User: The target is a VOC family protein from Actinomycetes, and the binder is a nanobody.

Target: MLFTPGPGAERLASVAATLTVDDLSATQELLTDLGAEIVAPITVTPNGRRLIARHPDGATFEYVSH

Starting nanobody: EVQLVESGGGLVQPGGSLRLSCAASGFTLRRYLTAWYRQAPGKGRELVAGIFRNGLTVYADSVKGRFTISRDNAKNTLYLQMNSLRPEDTAVYYCAATGRLSGGSGAAITYWGQGTLVTVSS

Predicted starting complex, target first:
């Protein structure tokens, strides 16, 4: 239910939410600076690009840009 | 002492609007990823909207187009404007700030507020 459908997304154990951003590269830098772990790197998808990050509280989010 | 204090929750009919506020003290909100989460009865806490220190915003798909997050740096306050409210938006809404303690060299933590209840019911 919390997954975004598509290749690669099917293998994720748990994603708490999918979040839309305008600048995925800037978002990755900001996430790293605040202590999040990049679990899946920026990857091209049919609808754009995405990354997957684990926030410091342990929750995992998919960040997408179109 | 670090504090986040939410306000603005209440009872509202479907289609209505509310504006939540989160006043921060003891730290500068702008330096953190600041966000609204919500927790409906029997559910896990979910991220609704966030704003990064550089102003980039993120939204959960379920609220995009209806909710707007904003930050007033002069008042050290985070806001959530909630429009077109639906019964499924009923939850306790929490303000949170995530970041590193020592200006980017310390451990990462999340500060939480106590929550404000939003009830959307006919």
């Amino acid at each position: 239910m919390l997954f975004t459908p598509g290749p690669g997304a099917e293998r994720l154990a748990s994603v708490a939410a999918t979040l839309t951003v305008d600048d995925l590269s800037a978002t990755q830098e900001l996430l790293t600076d605040l202590g999040a772990e990049i679990v899946a790197p920026i990857t091209v998808t049919p609808n754009g690009r995405r990354l997957i990050a684990r926030h410091p509280d342990g929750a995992t989010f998919e960040y997408v840009s179109h | 002492e670090v504090q986040l204090v939410e306000s603005g929750g209440g009872l509202v009919q479907p289609g209505g609007s509310l504006r939540l506020s989160c006043a921060a003290s003891g730290f500068t909100l702008r330096r953190y990823l600041t966000a609204w989460y919500r927790q409906a009865p029997g559910k896990g806490r979910e991220l609704v909207a966030g704003i990064f220190r550089n102003g980039l915003t993120v939204y959960a798909d379920s609220v995009k187009g209806r909710f707007t997050i904003s930050r007033d740096n002069a008042k050290n306050t985070l806001y959530l404007q909630m429009n077109s409210l639906r019964p499924e938006d009923t939850a306790v809404y929490y303000c949170a700030a995530t970041g590193r303690l020592s200006g980017g060299s310390g451990a990462a933590i999340t500060y939480w507020g106590q929550g404000t209840l939003v009830t959307v019911s006919s």

How does this design sit on the target?

Expert: The structures and all effects on binding come from computation, with nothing measured in an experiment. Numbering is sequential along each chain, without an antibody scheme.

CDR2 lies against a target helix. Binder F52 covers target T27, L30, L31 and L34, binder R53 and N54 meet target L30, and R53 forms a salt bridge with target D33. Binder L33 in CDR1 and R100 in CDR3 also reach target L34. On the target's strands, framework L47 rests on L19 and F61, while binder V58 and Y59 sit alongside. Binder T98 and A108 touch P56 in a target loop.

User: What do L101P, A108G and I109K do together?

Expert: All are in CDR3, and of the three only A108 has a steady contact, with target P56. Predicted affinity rises, so this mutant becomes the parent, the design on which further changes are made. G108 grazes target L34 and P56, K109 grazes P56, and P101 has no lasting partner. A better loop shape may be responsible, but no single change can take the credit.

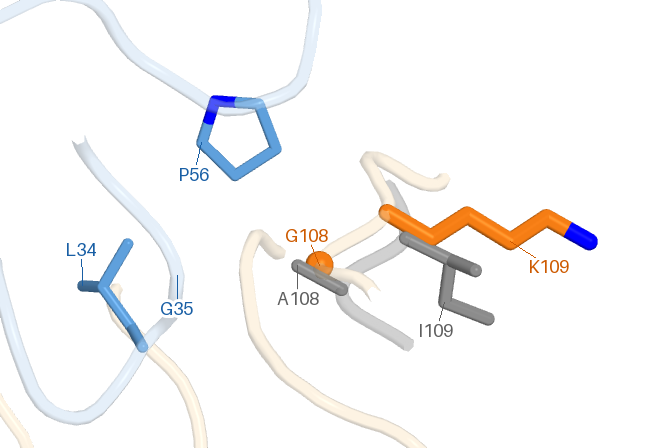
A108G and I109K near target L34, G35 and P56, with old side chains gray, new ones orange and target residues blue. The close-ups each come from a single predicted structure, whose polar contacts are dashed; the discussion ignores those that don't recur across predictions.

User: What about T57P, Y59L and R100S?

Expert: In the parent, T57 brushes target T20 and V21, and Y59 shares a backbone hydrogen bond with T20. R100 hydrogen-bonds to the backbone of target T32 and D33 and leans on L34. Predicted affinity falls sharply, and no reliable binding arrangement emerges. Serine is probably too short to replace arginine, and proline may distort CDR2.

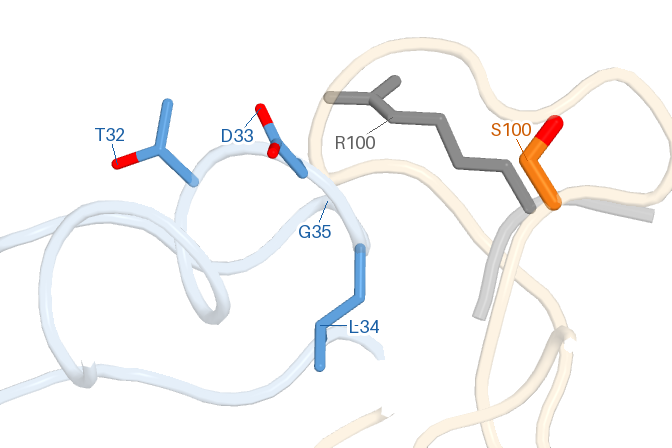
R100S, overlaid on the parent's pose, near target T32, D33, L34 and G35.

User: And T110L?

Expert: T110 in CDR3 only skims target D57. The change is predicted to destabilize the complex greatly, leaving the nanobody's placement uncertain. Leucine may suit an acidic neighbor poorly, though so light a contact hardly explains the loss.

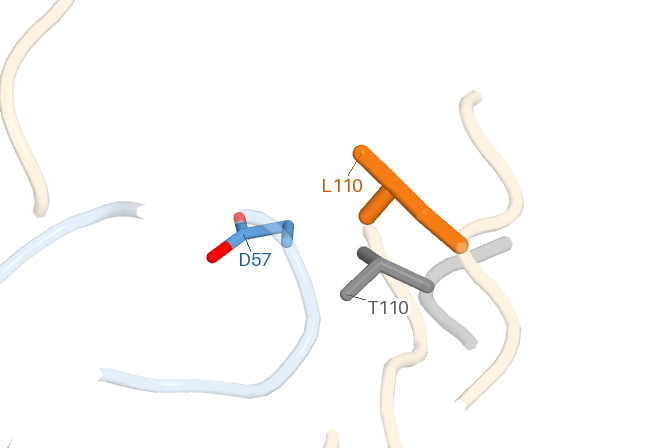
T110L beside target D57.

User: How does V58Y fare?

Expert: V58 in CDR2 sits against target L19, V21 and Y63. Predicted affinity falls. Tyrosine meets the same residues, so its ring adds no new partner and may crowd this hydrophobic patch.

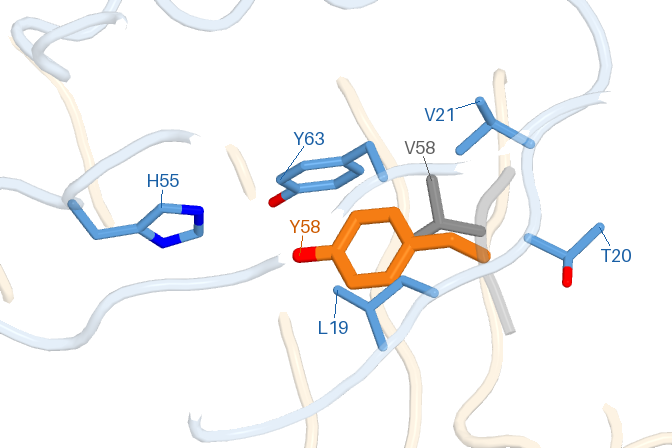
V58Y with target L19, V21, H55 and Y63.

User: What if F52L, V58N and G108Y are combined?

Expert: F52 covers the target helix, V58 the strand patch, and G108 lies lightly against target L34 and P56. Predicted affinity falls steeply, with no dependable model of the complex. Losing an aromatic ring, placing a polar amide on a hydrophobic surface and enlarging the glycine could each contribute.

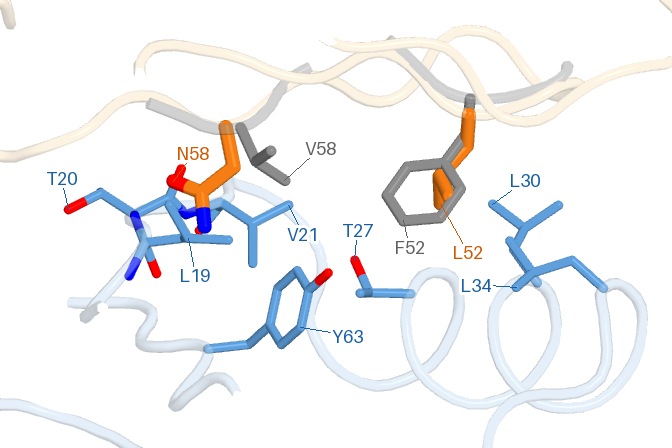
F52L and V58N on the parent's pose, near target L19, V21, T27, L30, L34 and Y63.

User: What does T110N do?

Expert: It replaces the threonine that skims target D57. This is predicted to destabilize the complex severely, and the binding geometry is unresolved. Since both hydrophobic leucine and polar asparagine do badly, threonine's small, beta-branched shape may support the base of CDR3.

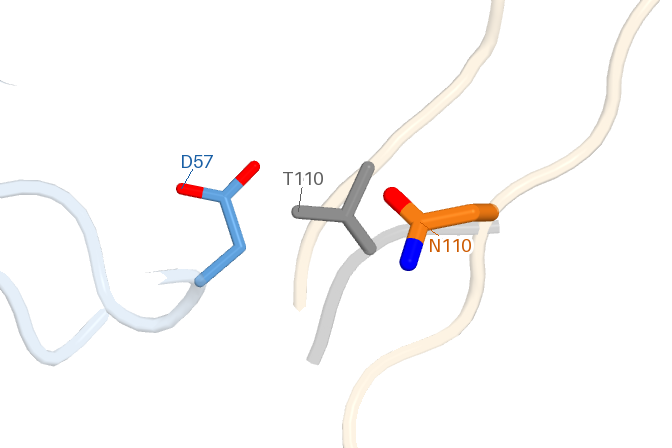
T110N next to target D57.

User: And G99V?

Expert: G99 in CDR3 just reaches target L34. Predicted affinity falls. Valine finds no steady contact, and neighboring R100 loses its hydrogen bond to the backbone of target T32. Glycine probably allows a loop conformation that aims the arginine.

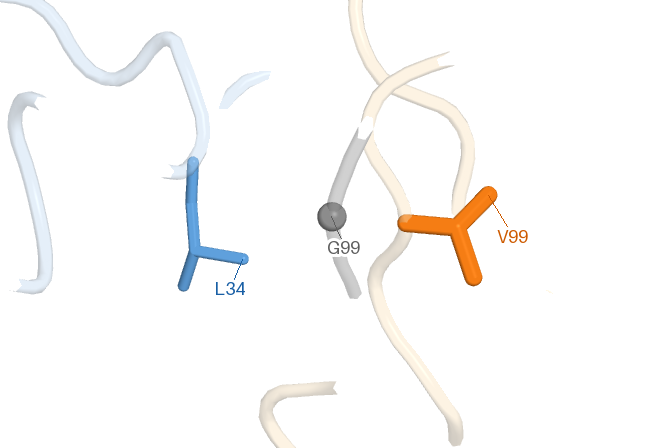
G99V near target L34.

User: How about R53K, L56Y and R100F?

Expert: In this parent, R53 only brushes target L30, and L56, also in CDR2, brushes target D23, A26 and T27. R100 holds the end of the helix. Predicted affinity falls a long way, and the mutant cannot be placed with confidence. Phenylalanine cannot supply arginine's side-chain hydrogen bonds, a plausible cause, although the other changes may matter too.

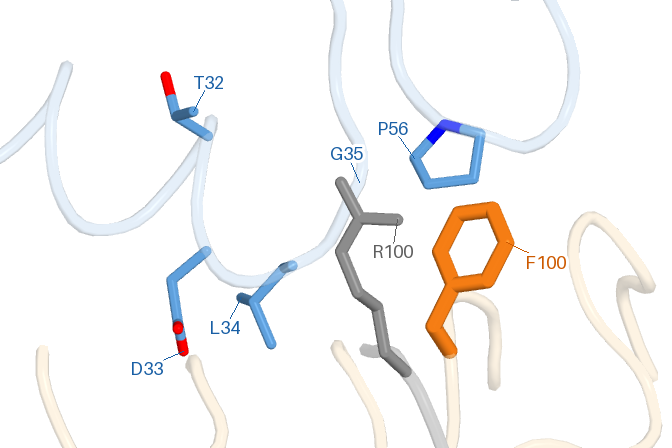
R100F with target T32, D33, L34, G35 and P56.

User: What comes of Y59F, G99Y and R100Q?

Expert: Y59 pairs with the backbone of target T20, while G99 and R100 sit by target L34. The set is predicted to destabilize the complex strongly and yields no trustworthy pose. A backbone bond does not need tyrosine's hydroxyl, so suspicion falls mainly on the bulk at 99 and the shorter, neutral side chain at 100.

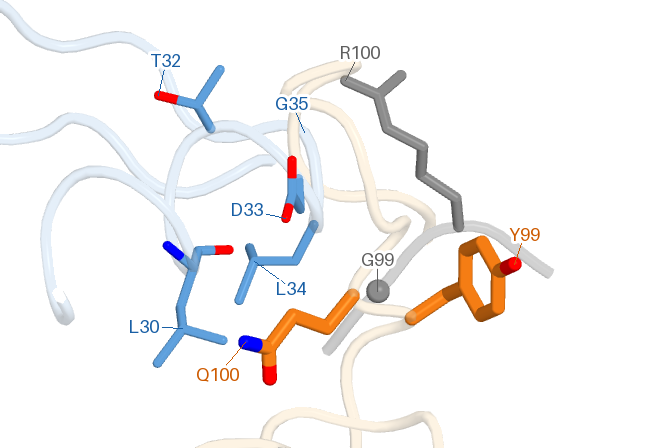
R100Q and G99Y superposed on the parent's pose, beside target L30, T32, D33 and L34.

User: What about G108R alone?

Expert: G108 makes glancing contact with target L34 and P56. There is a large fall in predicted affinity, and no clear binding mode remains. A long, charged side chain probably lacks room where CDR3 approaches the target.

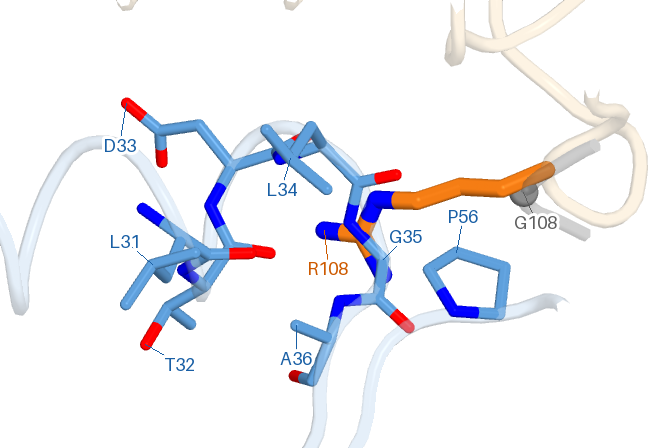
G108R laid onto the parent's pose, among target L31 to A36 and P56.

User: And T34S in the nanobody?

Expert: Binder T34, in CDR1, has no steady contact with the target. Predicted affinity rises, and S34 is carried into the new parent. Serine has no steady contact either, so the interface does not explain the gain. An effect on the nanobody's own packing is possible.

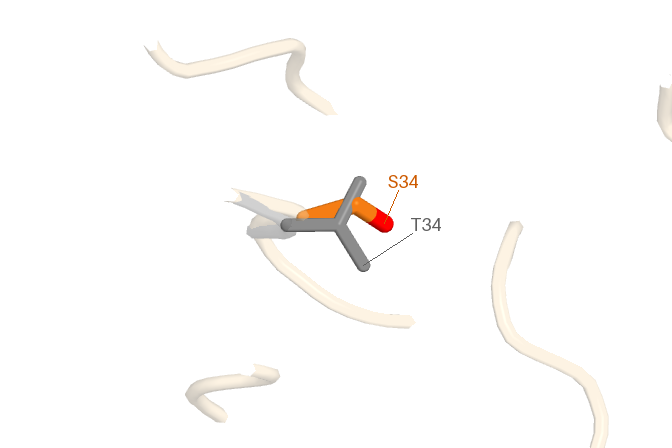
T34S in the binder, with no target residue close enough to draw.

User: What happens with G99Y, R100Q and K109F?

Expert: G99 grazes target L34, R100 bonds to the backbone of target T32 and D33, and K109 grazes target P56. Predicted affinity falls heavily, without a credible docked structure. G99Y and R100Q have now appeared together in two poor mutants, which implicates the pair without separating them.

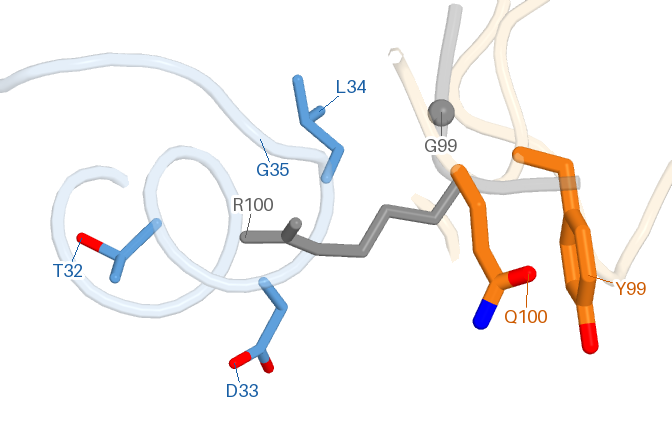
R100Q and G99Y on the parent's pose, facing target T32 to G35.

User: What does F52M do?

Expert: F52 spans target T27, L30, L31 and L34. Methionine is predicted to destabilize the complex. It keeps L30 and L31 but gives up T27 and L34, suggesting that a broad, rigid ring covers this helix face better than a flexible chain.

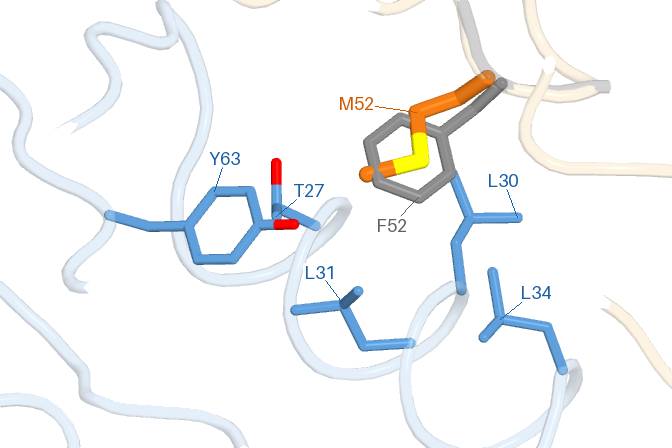
F52M against target T27, L30, L31, L34 and Y63.

User: And V58A?

Expert: V58 contacts target L19, V21 and Y63. Predicted affinity rises markedly, making this mutant the parent. Alanine retains only L19, and binder L56 loses its contact with target V21, so added contacts cannot be the reason. Given the result with tyrosine, a smaller side chain may let CDR2 settle more comfortably against the strand.

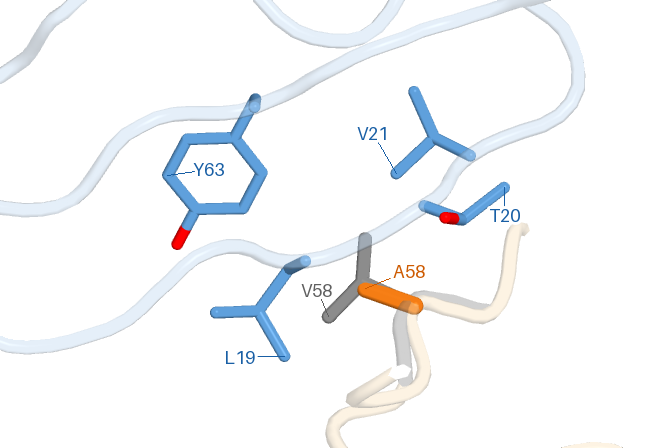
V58A beside target L19, T20, V21 and Y63.

User: How do R53P, T98F and S102D fare?

Expert: Here R53 rests on target L30 and forms the salt bridge with D33, T98 touches target P56, and S102 in CDR3 has no steady partner. The combination is predicted to destabilize the complex substantially. F98 reaches target L34, A36, H55 and P56, but P53 trades arginine's contacts for target L34, which binder L33 no longer touches. The lost salt bridge and a proline in CDR2 may outweigh the extra packing.

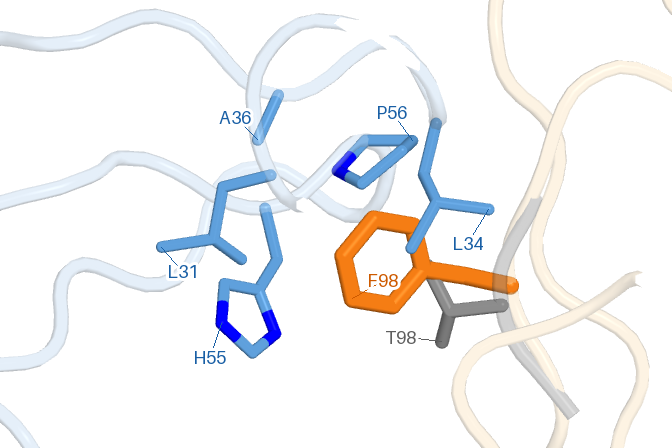
T98F among target L31, L34, A36, H55 and P56.

User: What about R53Y, P101L and G108A?

Expert: R53 engages target L30 and D33, P101 has no steady contact, and G108 skims target L34, G35 and P56. Predicted affinity falls. Y53 keeps L30 without the salt bridge, A108 presses on P56, and L101 has no regular partner. Binder L56 moves from target T27 to V21 and L30, and R100 loses its bond to target T32. The missing polar contacts are a likely cause, though the changes cannot be disentangled.

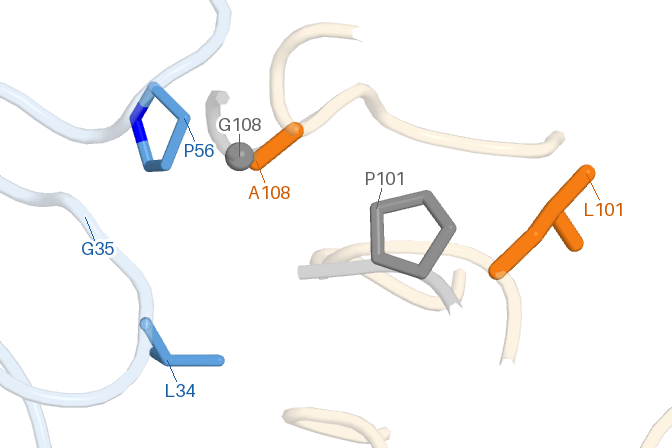
G108A and P101L, shown with target L34, G35 and P56.

User: And L33Q, Y59W and G99W?

Expert: Binder L33 rests on target L34, G99 grazes it, and Y59 bonds to the backbone of target T20. Predicted affinity falls sharply, and the nanobody shifts. W59 keeps the backbone bond and lies along target T20, V21 and D22, but Q33 now meets target L2 and F3, and W99 brushes target M1. Binder L47 leaves target F61, and R53 loses target L30 and D33. Polarity at 33 or bulk at 99 may dislodge the binder from the helix.

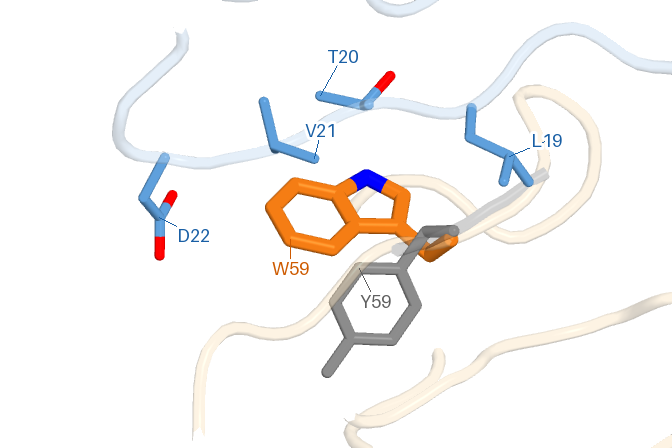
Y59W by target L19 to D22, with the parent laid onto the new pose.

User: What do R53L, T57S and Y59Q do?

Expert: R53 contacts target L30 and D33, T57 skims target T20 and V21, and Y59 pairs with T20. Together the changes are predicted to destabilize the complex. S57 and Q59 preserve the old contacts, but L53 has no steady partner and binder N54 loses target L30. That points toward the loss of arginine, without isolating it.

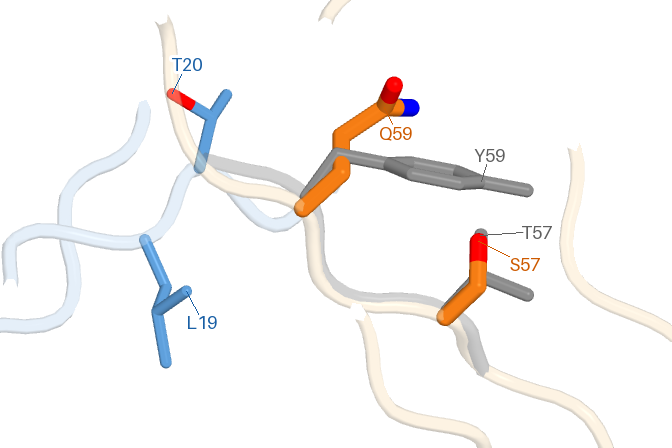
Y59Q and T57S alongside target L19 and T20.

User: How about G108T?

Expert: G108 lightly touches target L34, G35 and P56. Predicted affinity falls. Threonine gains a hydrogen bond to the backbone of target L34 and sits against P56, but binder F52 loses L34, T98 loses P56, and R100 loses its bond to target T32. The side chain seems to act as a wedge, making its own contacts at its neighbors' expense.

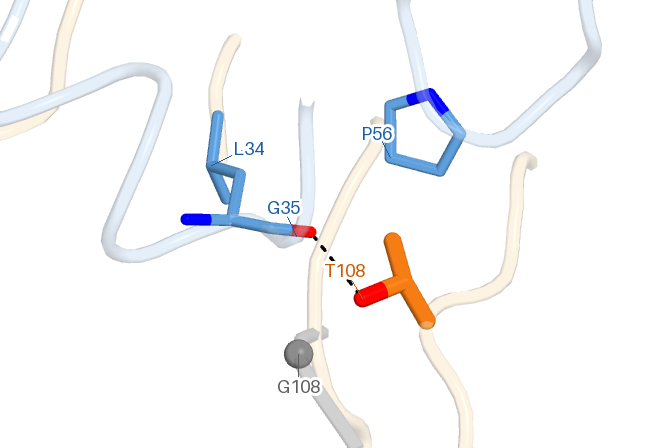
G108T near target L34, G35 and P56.

User: Which design comes out best overall?

Expert: The one carrying T34S, V58A, L101P, A108G and I109K. Its predicted affinity is far above that of the start, and its interface is modelled with confidence.

Final nanobody: EVQLVESGGGLVQPGGSLRLSCAASGFTLRRYLSAWYRQAPGKGRELVAGIFRNGLTAYADSVKGRFTISRDNAKNTLYLQMNSLRPEDTAVYYCAATGRPSGGSGAGKTYWGQGTLVTVSS

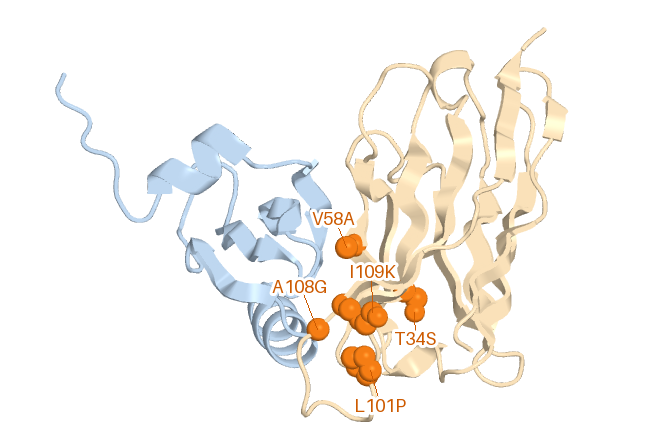
The final complex, with the target pale blue, the binder pale orange and side chains that differ from the start as orange spheres.

User: So what does this target want from a binder?

Expert: The predictions favor hydrophobic cover for the target helix, from an aromatic F52 supported by binder L33, N54 and L56. They also favor arginines at its edge: R53 for the salt bridge to target D33, and R100 for the backbone of target T32 and D33. Both arginines are only ever replaced alongside other changes, so their individual worth is inferred.

On the strands, binder Y37 and L47 cover target F61, while L47 and a small A58 meet target L19. Target T20 is held by the backbone of binder Y59, a hydrogen bond from D61 and packing from K64. In CDR3, the predictions favor T98 against target P56, glycines at 99 and 108, and threonine at 110.

They disfavor bulk at binder positions 58, 99 and 108, loss of the ring at 52, and leucine or asparagine at 110. On this surface, small residues that leave the main contacts in place tend to give better predicted affinity than larger ones that add contacts of their own.